User: The target is a reverse transcriptase from Pseudomonadota: MISNLFLHYAFDMWMQRQFPGVPFERYADDVVCHCHSQWQAEALISELRQRLAQCGLELHPQKTRIVYCKDADRRGNYAETSFDFLGYTFRPRLSMNRWGNTFVNFSPAMSARAGKAIRQEVRNWGLQNRSDKSLYDLAHMFNAKIRGWIKYFGAFYKSALYPTLRQIDRKLVLWLTRKHKRLRGHRRRASHWLARVARSETRLFAHWPLLWGQASMGRAG

The starting minibinder is: DEEDEEADKAEDGELEGFSPEEKKQMRMPFRVMRKIARGYIPGVIRGFIPLEPMPPLENEEDYTEEEKEERRRRWRRKRRRMLKKLEKEEEEQ

Where do they meet?

Advisor: Binder helix 2 covers an aromatic patch including target F85, F90 and F156. Binder residues 41 to 49 pair with target strands, and helix 3 rests against target F6, Y9 and R17. All structures and binding effects here are computed rather than measured.

User: Does the G43->L variant hold on to the target more tightly?

Advisor: Seemingly yes, by prediction, and it is carried forward. Glycine makes only a backbone hydrogen bond, to target C35. Leucine bonds to target C33 and takes over the packing against target L44 and I45 from binder I45. The strand appears to slide by two residues, with leucine covering that hydrophobic surface.

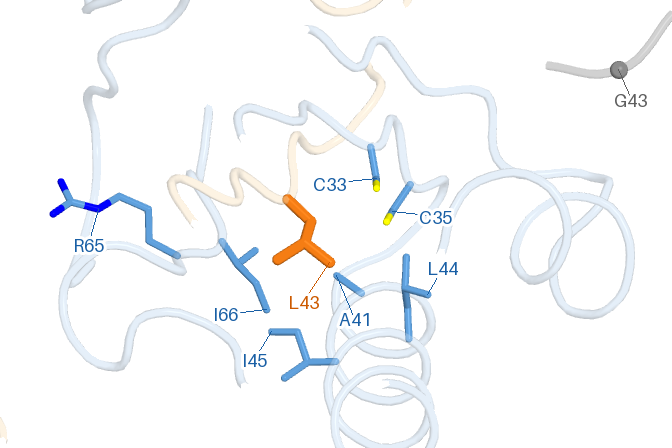
G43->L near target C33, L44 and I45, with the old binder laid onto the new pose (old side chain gray, new orange, target blue). These views use one predicted model apiece and draw its polar contacts as dashes; the text goes by what most predictions agree on, which may be fewer bonds.

User: What does K35->L + I45->V + R80->K + E91->D do to affinity?

Advisor: Nothing meaningful; predicted affinity holds steady, so this step is dropped. Binder V45 keeps target V31 and L59 but loses F11, while binder L35 keeps target H34 but loses P23. The other two positions have little target contact either way.

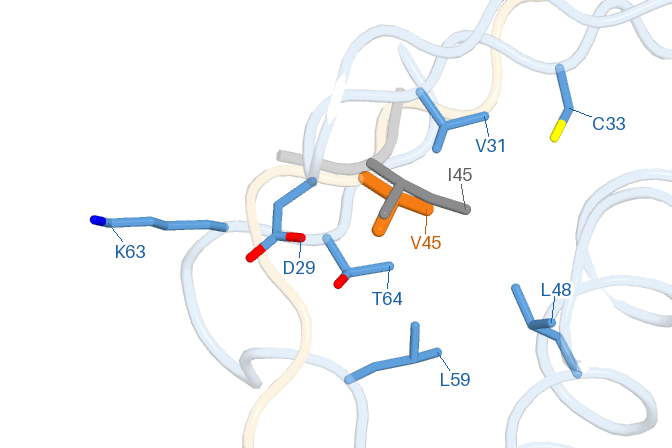
I45->V beside target V31 and L59.

User: Evaluate E16->I + E21->P + P29->G + L51->V: better, worse or equivalent?

Advisor: Equivalent, as modelled, and not kept. Binder P21 and G29 give up target Y27 and Y88, respectively, and position 16 stays out of contact. Binder V51 loses target A53 but preserves the backbone bond to G56. New contacts with target K145 and W149 may offset the losses.

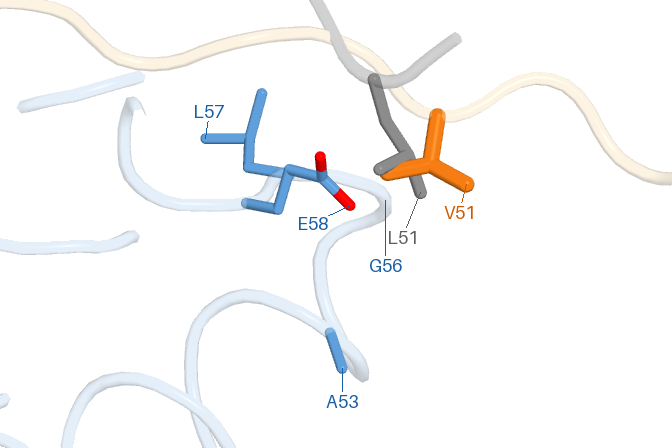
L51->V beside target A53, G56, L57 and E58.

User: Would V32->I + F48->M + L51->I + M54->R bind any differently from the best design so far?

Advisor: Yes, more strongly in the prediction, so all four mutations are kept. Binder I32 meets the same residues as valine, including target F85 and F90, perhaps filling the space better. Binder M48 retains target L7, F11 and L52, loses V31 and L59, and adds a backbone hydrogen bond to D29. Binder I51 still bonds to target G56, and R54 has no lasting partner. No single mutation can be credited.

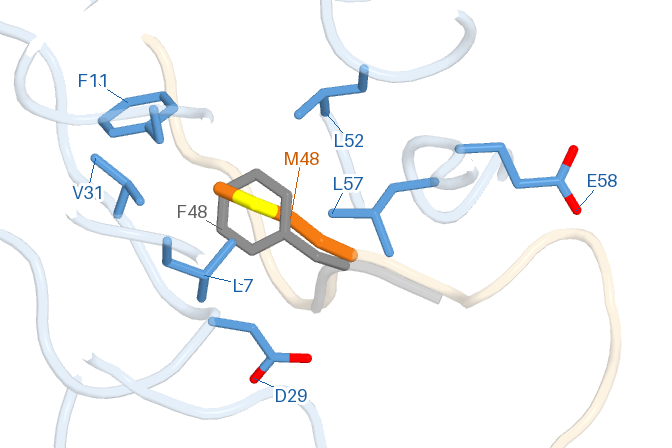
F48->M among target L7, F11, D29 and L52.

User: Is G47->K an upgrade or a downgrade for binding?

Advisor: A predicted downgrade, so glycine stays. Its backbone bonds to target D29, D30 and H60, whereas lysine holds only H60. A side chain here probably disturbs the close backbone fit of this loop.

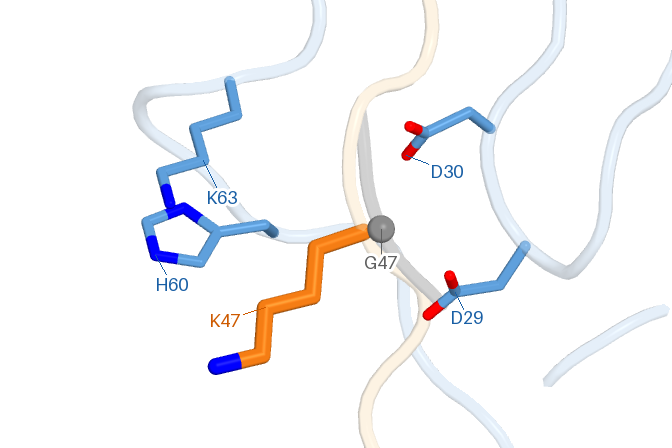
G47->K near target D29, D30 and H60.

User: Does R79->M tighten the hold?

Advisor: Seemingly not; the modelled grip stays similar, and arginine remains. A hydrogen bond to the backbone of target C55 gives way to packing against target F6, apparently an even trade.

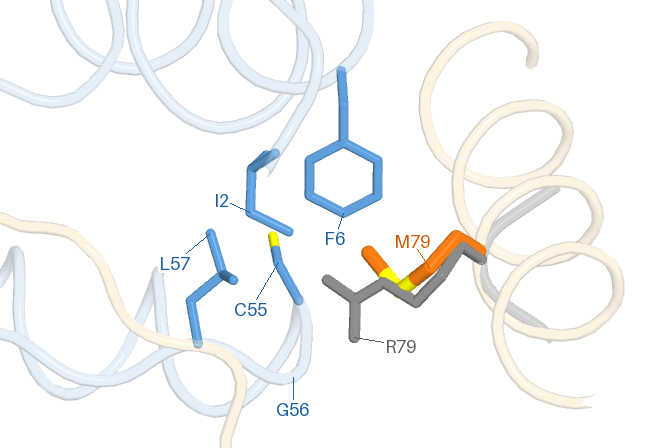
R79->M near target F6 and C55.

User: What does Q25->W + I45->Y + M48->W + L83->M do to affinity?

Advisor: It sharply lowers predicted affinity and is discarded. Binder Y45 loses the backbone pairing with target V31, and W48 leaves target L7, F11 and L52. Binder W25 finds new partners, including target Y152, while M83 keeps leucine's. The bulky rings at 45 and 48 may not fit, though neither is tested alone.

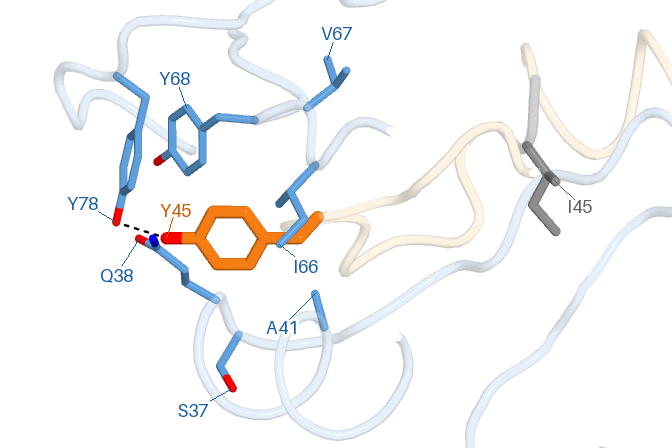
I45->Y near target A41, I66 and V67, with the old binder laid onto the new pose.

User: Is F18->I + I41->V + L43->K + E89->A better, worse or equivalent?

Advisor: A far worse binder by prediction, and not kept. No reliable pose emerges, so the new contacts are unknown. Lysine may be poorly tolerated where binder L43 meets hydrophobic target L44 and I45, and alanine cannot replace the salt bridges from binder E89 to target R17 and R51.

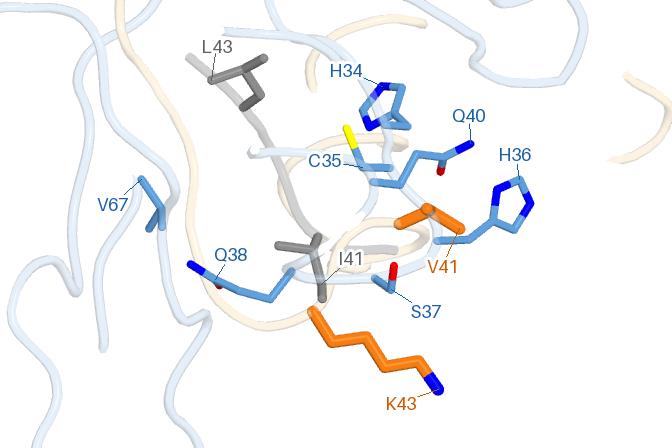
L43->K + I41->V near target C35 and S37, with the variant laid onto the earlier pose.

User: Would F18->I + I32->W + L83->P + Q93->N change binding?

Advisor: Yes, it is expected to bind much more weakly, so it is dropped. The pose shifts, and binder P83 sits by target H60 and P61 instead of L5, F6 and Y9. Binder I18 loses target K151, and N93 loses target R17. Binder W32 keeps isoleucine's partners and adds target F83. Proline distorting helix 3 and tryptophan crowding the patch are both plausible causes.

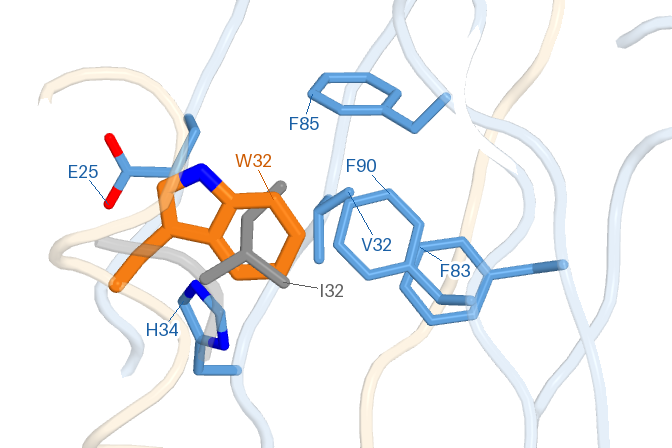
I32->W against target H34, F83, F85 and F90.

User: Is I36->M + M48->R + I51->L + E89->I an upgrade or a downgrade?

Advisor: A large predicted downgrade, also set aside. Binder R48 abandons target L7, F11 and L52 for H60, suggesting that charge does not suit that hydrophobic pocket. Binder L51 also loses the bond to target G56, and I89 loses the salt bridges. Position 36 keeps its partners.

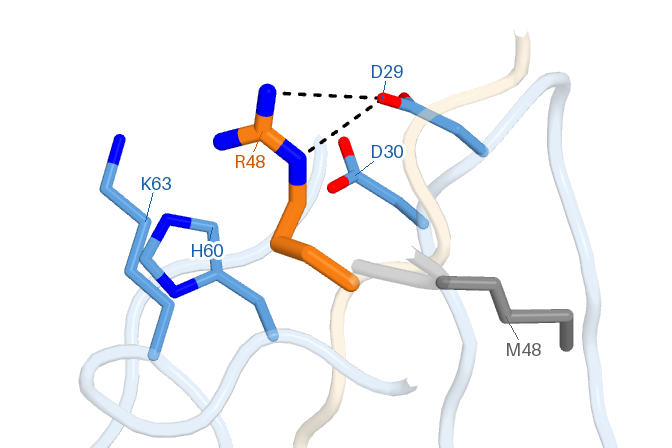
M48->R near target D29 and H60, with the old binder laid onto the new pose.

User: Does I32->V + Y40->G + I41->V + E87->W hold on more tightly?

Advisor: Seemingly not; its computed grip loosens, and the best design so far stands. Binder G40 loses tyrosine's packing against target H34 and H36. That may be the cost, since the other three positions keep most of their partners.

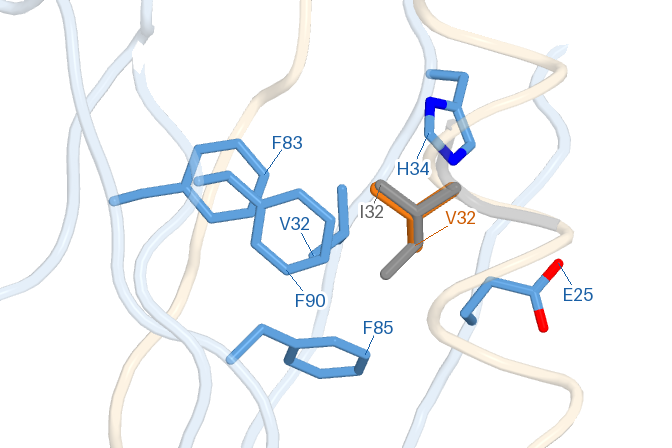
I32->V against target H34, F85 and F90.

User: What does W75->F do to affinity?

Advisor: Predicted affinity holds steady, and tryptophan stays. Neither ring makes lasting contact with the target.

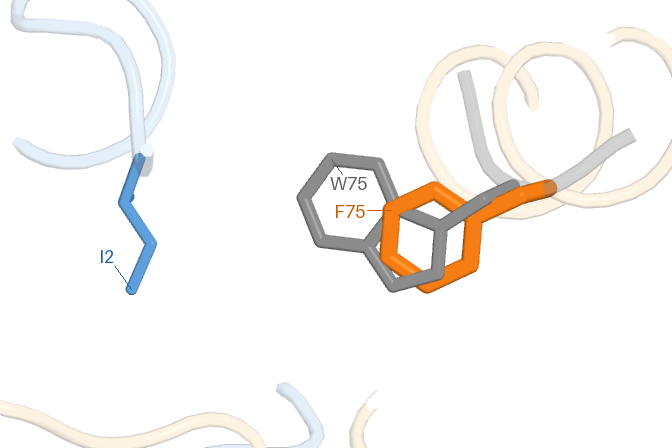
W75->F with target I2.

User: Evaluate P29->I + R31->L + R79->Q + E87->K.

Advisor: A better binder, as predicted, and it becomes the best design so far. Binder I29 keeps target Y88 and F156 and adds L86 and F90. Binder L31 still touches target E25, without the salt bridge. Binder Q79 loses the bond to target C55, and K87 stays against target Y9. Isoleucine may improve both packing and helix geometry, but this step does not isolate it.

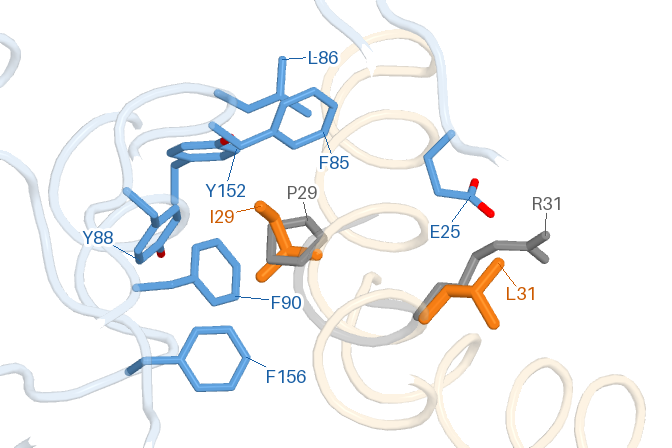
P29->I + R31->L near target E25, L86, Y88 and F90.

User: Would I32->H + I41->L + P50->M + Q93->E bind any differently?

Advisor: Yes, far more weakly in the model, so it is not kept. Binder H32 retains only target E25, perhaps being too polar for the aromatic patch. In a shifted pose, binder L41 loses its backbone pairing with target C35, and M50 moves from target I2 and L57 to E58 and H60. Position 93 still touches target R17.

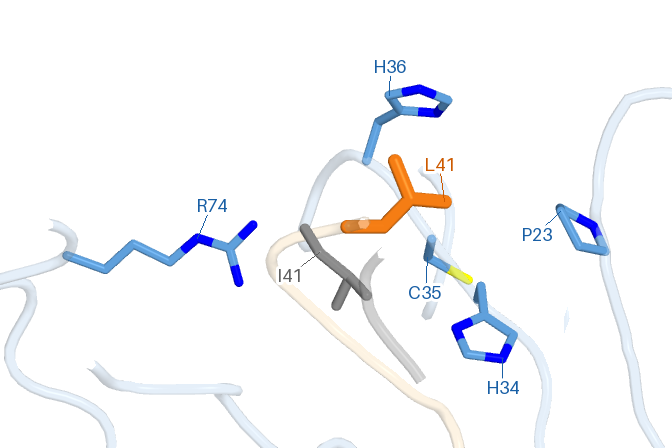
I41->L near target H34, C35 and R74, with the old binder laid onto the new pose.

User: Is V44->N + I45->D + L83->F + Q93->E an upgrade or a downgrade?

Advisor: A steep predicted downgrade, and it is discarded. There is no dependable pose to explain it. Binder V44 had rested against target F83, and binder I45 against target V31 and L59, so polar replacements are probably costly to bury.

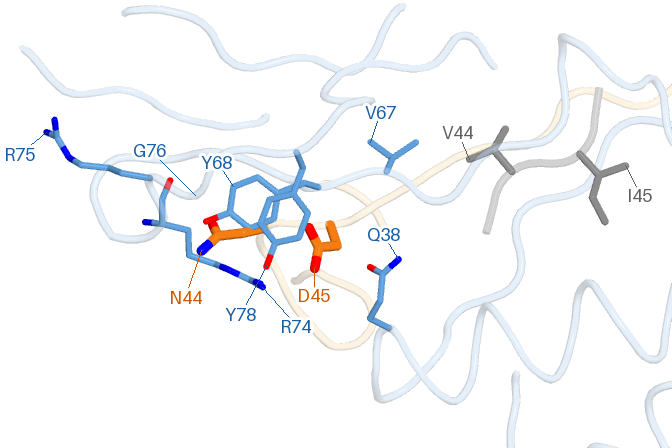
I45->D + V44->N near target V67 and Y68, with the variant laid onto the earlier pose.

User: Which design is best overall?

Advisor: The one combining G43->L, V32->I + F48->M + L51->I + M54->R, and P29->I + R31->L + R79->Q + E87->K. It is predicted to bind far better than the start: DEEDEEADKAEDGELEGFSPEEKKQMRMIFLIMRKIARGYIPLVIRGMIPIEPRPPLENEEDYTEEEKEERRRRWRRKQRRMLKKLKKEEEEQ

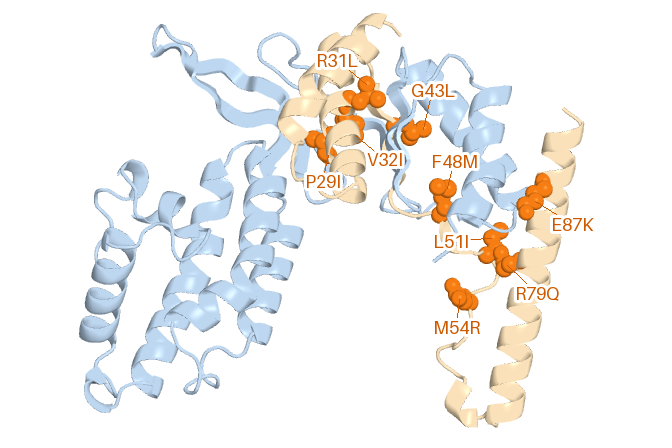
The final complex, with the target pale blue, the binder pale orange and changed side chains as orange spheres.

User: What does this target want from a binder?

Advisor: The predictions favor backbone pairing along binder residues 41 to 51, supported by moderately sized hydrophobic side chains. Leucine at 43 and glycine at 47 have the clearest evidence, from single mutations. Combined steps suggest valine at 44, isoleucine or valine at 45, methionine at 48, and tyrosine nearby at 40.

On binder helix 2, they favor aliphatic residues such as I29 and I32 against the target's aromatic patch. Helix 3 contributes hydrophobic M82, L83 and L86 around target F6, and acidic E89 and E90 beside target R17.

They disfavor lysine at binder position 47. With less certainty, because these mutations come in groups, they also disfavor charge at 43, 45 or 48, polar residues at 32 or 44, tyrosine at 45, tryptophan at 32 or 48, and proline at 83.